Engineer: What surface of the target does this antibody Fv cover?

Analyst: The target is a PqqD family protein from Paenibacillus, and the Fv covers a patch of helices and neighbouring strands. All structures and binding outcomes here are computed, not measured.

Engineer: These are the sequences, numbered sequentially along each chain.

Target: MAEYSRKAGCEAVRLDDEWMIVDTERATITKVNHTGGLCWTLLSGPQTAASLAEEFRLLYGTDPEVLEQELHSFLTDLHGCGLVERVY

Starting design: VH: EVQLLESGGGLVQPGGSLRLSCAASGFVIRLYNISWVRQAPGKGLEWVSAIGDPDGTTYYADSVKGRFTISRDNSKNTLYLQMNSLRAEDTAVYYCAKETMLANAADFWGQGTLVTVSS VL: DIVMTQSPDSLAVSLGERATINCKSSQSLLDEITGEDELAWYQQKPGQPPKLLIYWASKRASGVPDRFSGSGSGTDFTLTISSLQAEDVAVYYCQQSLQKPYTFGQGTKVEIK

The two are predicted to dock like this:
Amino acid sequence: MAEYSRKAGCEAVRLDDEWMIVDTERATITKVNHTGGLCWTLLSGPQTAASLAEEFRLLYGTDPEVLEQELHSFLTDLHGCGLVERVY
Amino acid sequence: EVQLLESGGGLVQPGGSLRLSCAASGFVIRLYNISWVRQAPGKGLEWVSAIGDPDGTTYYADSVKGRFTISRDNSKNTLYLQMNSLRAEDTAVYYCAKETMLANAADFWGQGTLVTVSS
Amino acid sequence: DIVMTQSPDSLAVSLGERATINCKSSQSLLDEITGEDELAWYQQKPGQPPKLLIYWASKRASGVPDRFSGSGSGTDFTLTISSLQAEDVAVYYCQQSLQKPYTFGQGTKVEIK
């Protein structure tokens, strides 16, 4: 499983019900939904889609097997946006 | 595989009620913004209602406010649209649609369910 | 509400030729915080639900062929099909998602000439 962590210089700001990830190095701002913001919070240390799914099981009681694919897709999207780094 | 399956459509008289269901599989509905979008026969798309993640804030188009109620049952992974005081102009195919975590765009849609309001 | 106006209402294009669809919004769709235009394009084939083609005005959704491209900003947007294929016969809708209620253009029907 691919493991990801936040790229240095990226910080989240919550404004009302929106989450914004600020990349000061590239001067970009990316919006995510509330769930995406919670994922970002959990990415303070390295995470896989599986470890994030377990965190959501603890928070919401969701089935981690259903959620893991969704979180993998989200992590891939964040990586494509340059907001997280792959940890090998 | 992400799937959305609408049901509960049918023929109803003006002033009547129906409840639409949208059963989701392959994703967890409470973690996304999910919406109802309708399309009258031969017409364009009209956004109707949405429920937000995870706190469940609800939104409605003015044309349905006070008559329609969106809700979800997270244990059944199912979205609902309660439609009361139905009018002829509510006749449409009703789709449920899932937004992504990043964009306010609907990347998966159900097949739709037909609601016909006619005397 | 933000009004979305598409042009033309219908378009007939020969196979392999370029199809161009325009969408205009009654106010800017630019999210001044993110710098993204909250504009999406959907394709709807007869008897099918809409399918997402483009989001943020120019980003292709997963699995969408390269012949589809979006451009524009602010209030004026364009969907281009660079080489029309038979399977591209559909109605195309633009949608704003800057503010609720989200609104769609009236649709553009694309046909083979």

Round one is heavy D53E. Asp53 hydrogen-bonds to target Asn33 and Thr35. Does the variant gain or lose affinity?

Analyst: Neither, in the prediction, so Asp stays. Glu keeps those bonds and adds one to the target His34 backbone; a longer carboxylate apparently serves equally well.

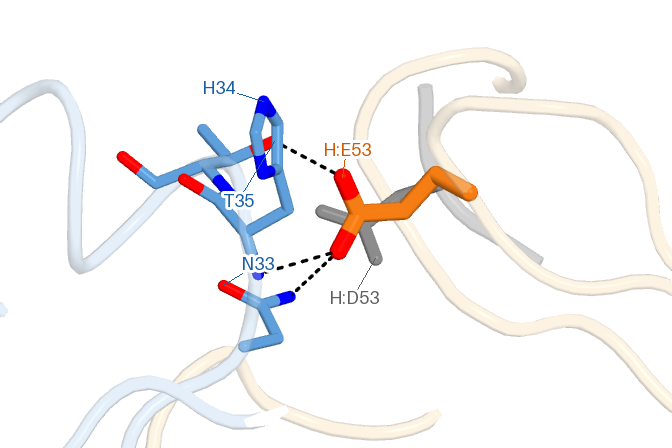
Heavy D53E beside target Asn33, His34 and Thr35, with the old side chain gray, the new orange and the target blue. Here and below, any dashes link polar atoms that lie close in one sampled model; the description keeps to bonds found in a majority of the models.

Engineer: Heavy Thr100 grazes target Asn33, and light Ile33 rests on target Met20 and Ile29. Does heavy T100I + light I33Y reduce binding?

Analyst: No, predicted binding holds, and neither is adopted. Ile100 has no steady contact and Tyr33 keeps only Met20, so the extra bulk seems to buy nothing.

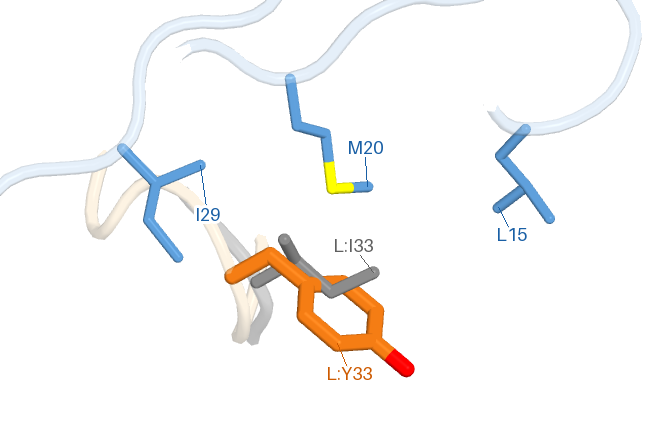
Light I33Y with target Met20 and Ile29.

Engineer: Would heavy D53T + light T34I make the binder better? Asp53 has those hydrogen bonds, and Thr34 touches target Ile29 and Lys31.

Analyst: Probably not; the prediction is worse, with no reliable pose. Losing the carboxylate may matter, but the two substitutions can't be separated.

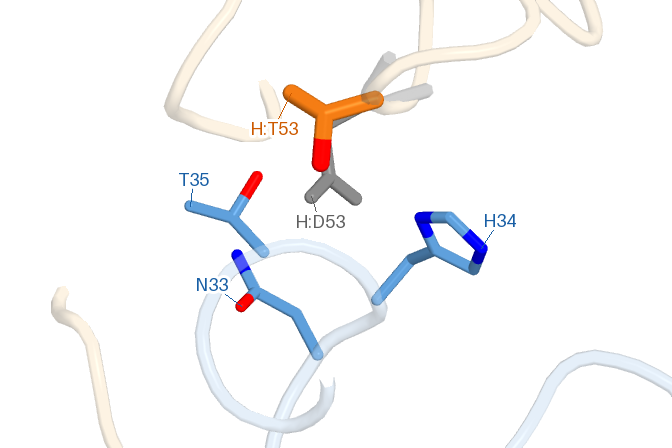
Heavy D53T, laid onto the earlier pose, near target Asn33, His34 and Thr35.

Engineer: Heavy Pro54 lies against target His34. How does P54V stack up?

Analyst: Ahead on predicted binding, so it becomes the best design so far. Val still touches His34, and heavy Asp53 gains a hydrogen bond to that residue. Removing proline's rigid ring may let the loop settle.

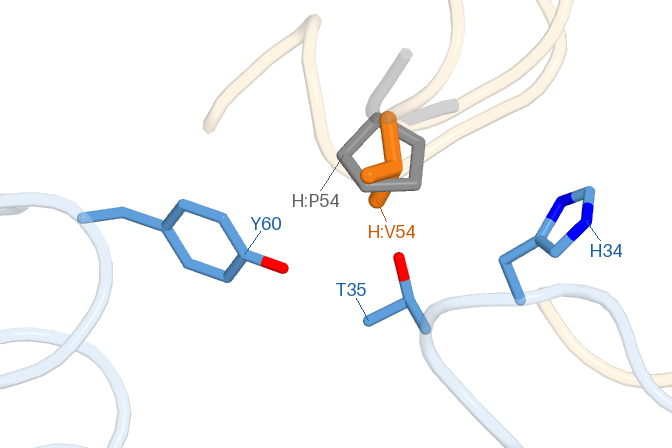
Heavy P54V with target His34, Thr35 and Tyr60.

Engineer: Heavy Asn33 brushes the target's own Asn33, and heavy Leu102 contacts target Asp77. Does heavy N33Q + L102E gain or lose affinity?

Analyst: It is predicted to lose affinity. Gln33 makes no lasting contact, and Glu102 puts negative charge beside Asp77. Repulsion is plausible, though not isolated.

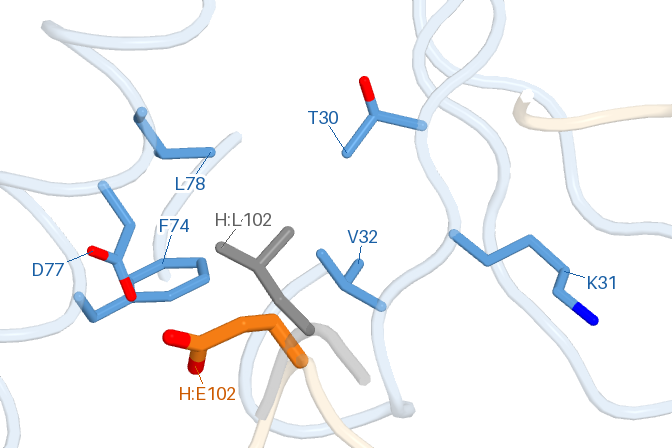
Heavy L102E near target Phe74 and Asp77.

Engineer: Heavy Val28 touches target Thr62, and heavy Asp53 now bonds to target Asn33, His34 and Thr35. Does heavy V28T + D53G reduce binding?

Analyst: Yes, predicted binding drops sharply, and no dependable pose emerges. Glycine can't make Asp's side-chain bonds, which I suspect matters, but this pair can't establish that.

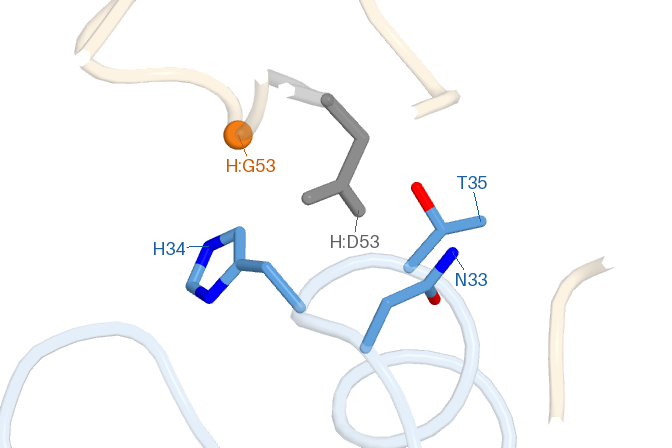
Heavy D53G with target Asn33, His34 and Thr35.

Engineer: Would heavy F27W + L102Y help? Phe27 leans on target Glu70, and Leu102 on target Asp77.

Analyst: Probably not; the prediction looks unchanged, so neither is kept. Tyr102 touches target Phe74 and hydrogen-bonds to Asp77, but Trp27 lacks steady contact and heavy Asp53 loses a bond to target His34. These may cancel.

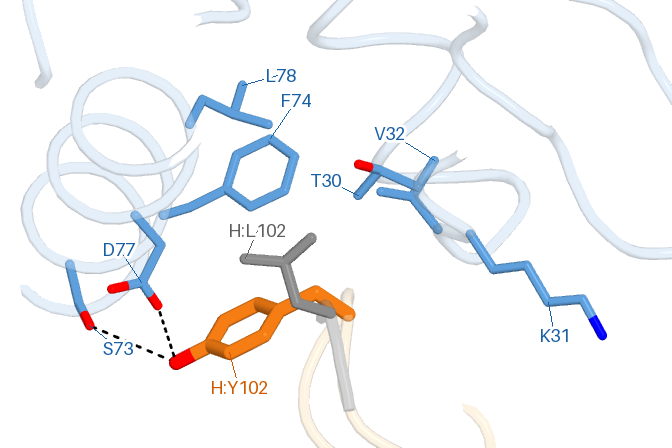
Heavy L102Y near target Phe74 and Asp77.

Engineer: Light Thr34 sits against target Lys31. How does T34D compare with the best design so far?

Analyst: It falls behind in the prediction. Asp still touches Lys31 but forms no salt bridge, and the contacts don't explain the loss.

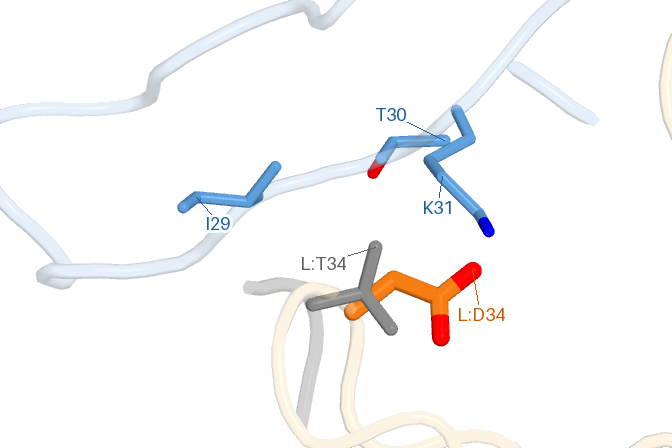
Light T34D with target Ile29, Thr30 and Lys31.

Engineer: Heavy Phe27 contacts target Glu70, and light Asp31 forms a salt bridge with target Lys31. Does heavy F27M + light D31N gain or lose affinity?

Analyst: It gains predicted affinity, and both carry forward. Met27 only skims target Val66 and Glu70, and Asn31 hardly reaches Lys31, which now pairs with light Glu38. Heavy Asp53 loses a bond to target His34. None of this clearly explains the gain.

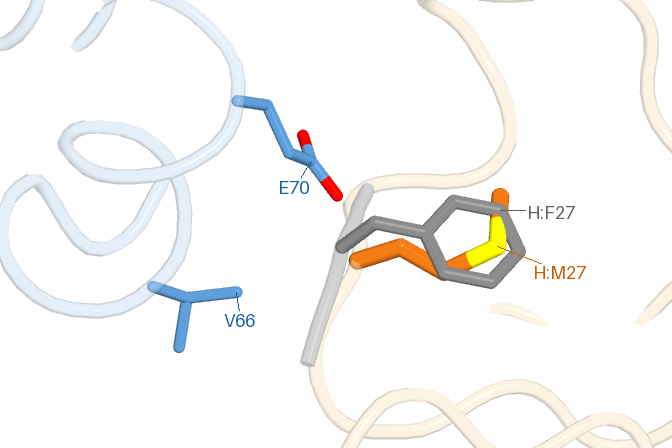
Heavy F27M beside target Val66 and Glu70.

Engineer: Does heavy D53Y + L102Q reduce binding? Asp53 retains its bonds to target residues 33 to 35, and Leu102 touches target Val32, Phe74 and Asp77.

Analyst: Yes, severely in the prediction, leaving no trustworthy pose. Every variant lacking an acid at heavy 53 has fared poorly, suggesting the carboxylate matters, though each had a second substitution.

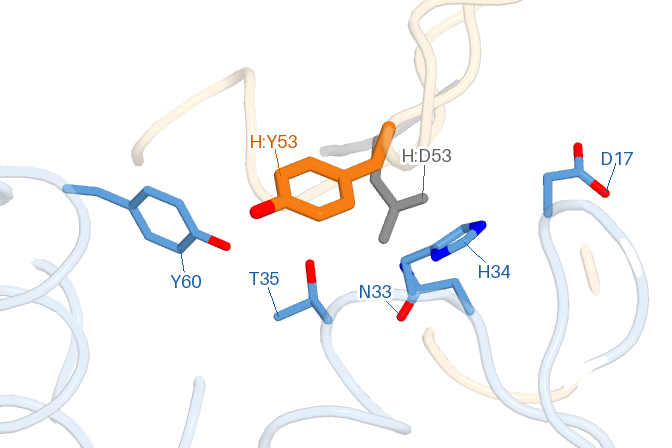
Heavy D53Y, laid onto the earlier pose, near target Asn33, His34 and Thr35.

Engineer: Light Thr34 now rests on target Ile29. Would T34F make the binder better?

Analyst: Probably not; it is modelled as worse. Phe spreads across target Ile29, Thr30 and Lys31, while heavy Leu102 loses target Val32. Since Asp also did worse, this spot may prefer something small and neutral.

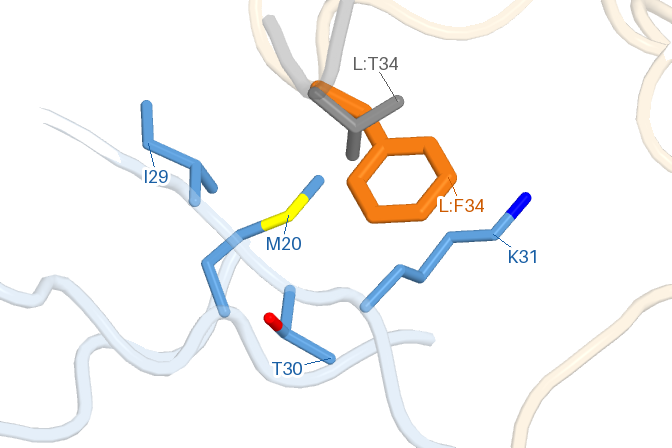
Light T34F against target Ile29, Thr30 and Lys31.

Engineer: Heavy Val28 contacts target Thr62 and Leu67, and light Asn31 grazes target Lys31. How does heavy V28T + light N31D stack up?

Analyst: Ahead in the prediction, making it the best design so far. Thr28 keeps those contacts and hydrogen-bonds to target Glu70 through both backbone and side chain. The restored Asp31 takes the Lys31 salt bridge back from light Glu38. Either could help, apparently outweighing heavy Asp55's new closeness to the like-charged target Asp17.

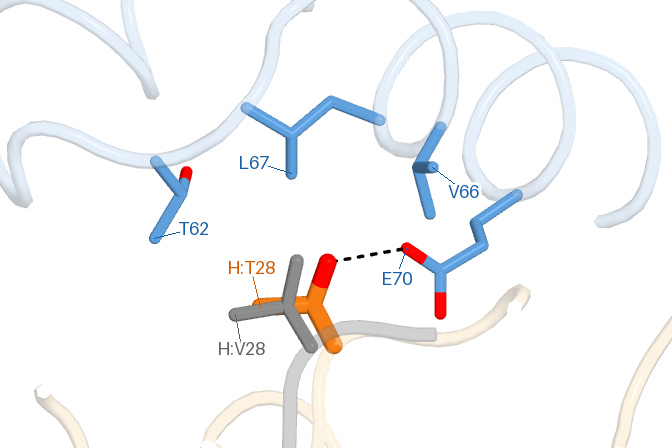
Heavy V28T with target Thr62, Leu67 and Glu70.

Engineer: Heavy Met101 touches target Asn33, Thr35 and Phe74, with a backbone-to-backbone bond to Asn33. Does M101E gain or lose affinity?

Analyst: It loses a great deal of predicted affinity. The backbone bond survives, but the Thr35 contact goes and Glu sits near target Asp77. A carboxylate probably suits neither that acidic neighbour nor the Phe74 ring.

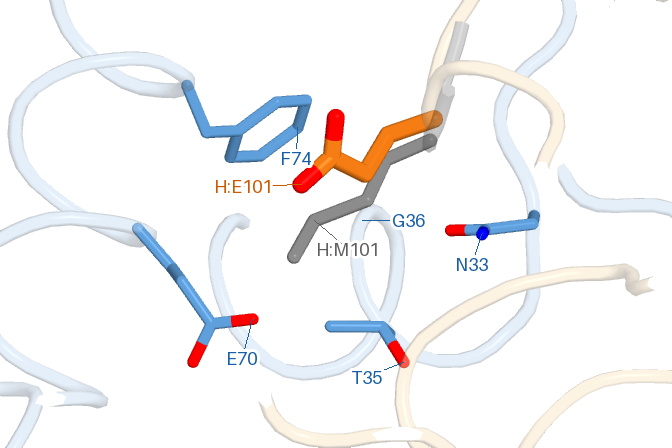
Heavy M101E among target Asn33, Thr35 and Phe74.

Engineer: Heavy Leu31 nestles against target Thr35, Phe56, Tyr60 and Glu70, its backbone bonding to target Asn33 and Thr35. Light Ile33 covers target Met20, Ile29 and Lys31. Does heavy L31I + light I33D reduce binding?

Analyst: Yes, the predicted loss is large, with no convincing pose. Ile branches closer to the backbone and may fit poorly, while Asp brings charge to a largely hydrophobic patch. Either could be responsible.

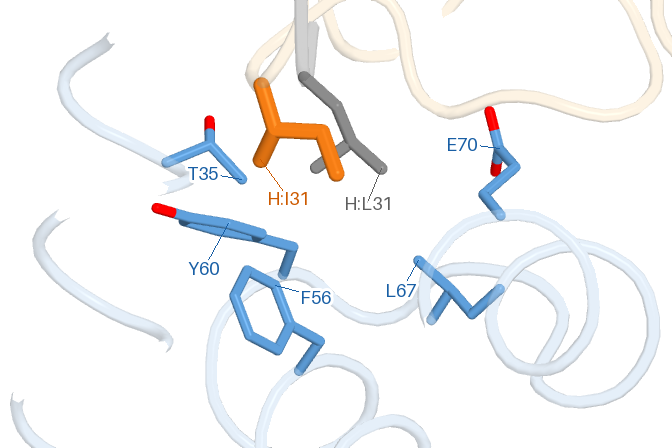
Heavy L31I, laid onto the earlier pose, near target Thr35, Phe56 and Tyr60.

Engineer: Neither light Glu38 nor light Tyr102 steadily touches the target. Would light E38Y + Y102R help?

Analyst: Probably not; the prediction looks worse. Tyr38 just brushes target Lys31, and Arg102 makes no stable contact. The binder shifts, costing heavy Thr28 its bonds to target Glu70 and heavy Leu31 its bond to target Asn33. These light residues may support the pose indirectly.

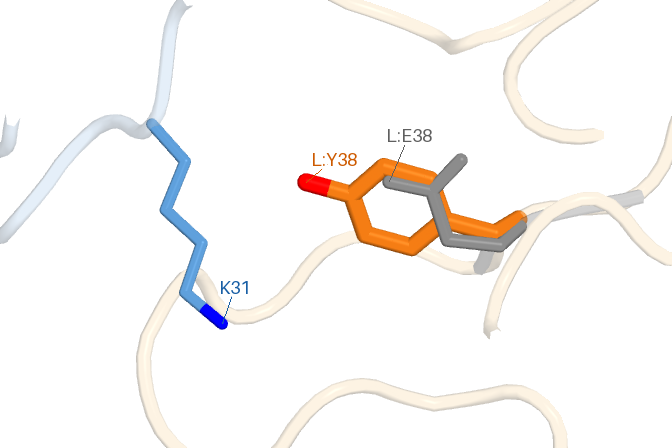
Light E38Y near target Lys31, with the old binder laid onto the new pose.

Engineer: With heavy Leu31 in its pocket and light Glu38 still without steady contact, how does heavy L31I + light E38Y compare?

Analyst: Far behind on predicted binding. Ile31 touches target Tyr60 and Leu67 but loses target Phe56 and the bond to target Asn33. The pose moves, and heavy Thr28 and Tyr32 lose their bonds to target Glu70. Leucine's shape probably matters, although E38Y also accompanied the previous shift.

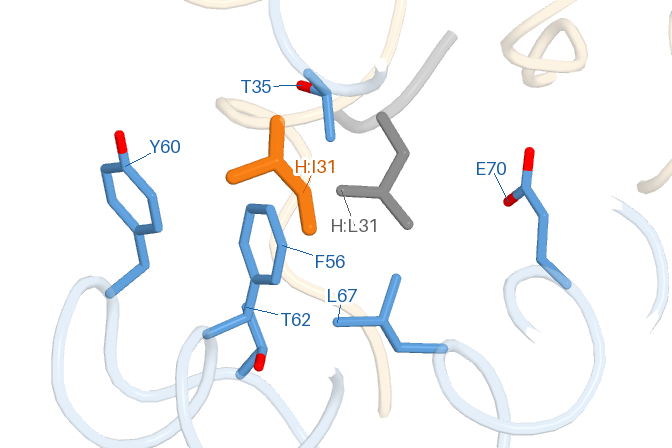
Heavy L31I near target Thr35, Phe56, Tyr60 and Leu67.

Engineer: Which design is best overall?

Analyst: The one from round twelve, carrying heavy F27M + V28T + P54V, with the light chain back at its starting sequence. It is predicted to bind far better than the start, with moderate confidence in the interface.

Final design: VH: EVQLLESGGGLVQPGGSLRLSCAASGMTIRLYNISWVRQAPGKGLEWVSAIGDVDGTTYYADSVKGRFTISRDNSKNTLYLQMNSLRAEDTAVYYCAKETMLANAADFWGQGTLVTVSS VL: DIVMTQSPDSLAVSLGERATINCKSSQSLLDEITGEDELAWYQQKPGQPPKLLIYWASKRASGVPDRFSGSGSGTDFTLTISSLQAEDVAVYYCQQSLQKPYTFGQGTKVEIK

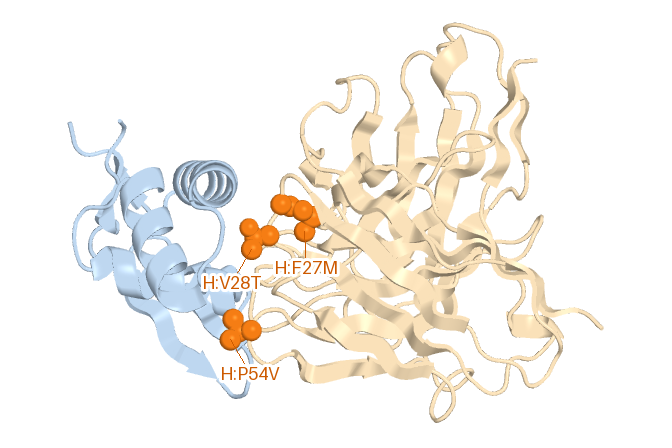
The final complex, target pale blue and binder pale orange, with side chains that differ from the start as orange spheres.

Engineer: What does this target want from a binder?

Analyst: The predictions favor an acid at heavy 53 for target residues 33 to 35, with Val beside it at 54. They favor Leu at heavy 31 against target Phe56 and Tyr60, Met at heavy 101 against target Phe74, and hydrogen-bond donors at heavy 28 and 32 for target Glu70. On the light chain, they favor a hydrophobic residue at 33, Thr at 34 and an acid within reach of target Lys31. They argue against negative charge near target Asp77, Asp or Phe at light 34, and, less certainly because those substitutions came in pairs, Ile at heavy 31 or Tyr at light 38.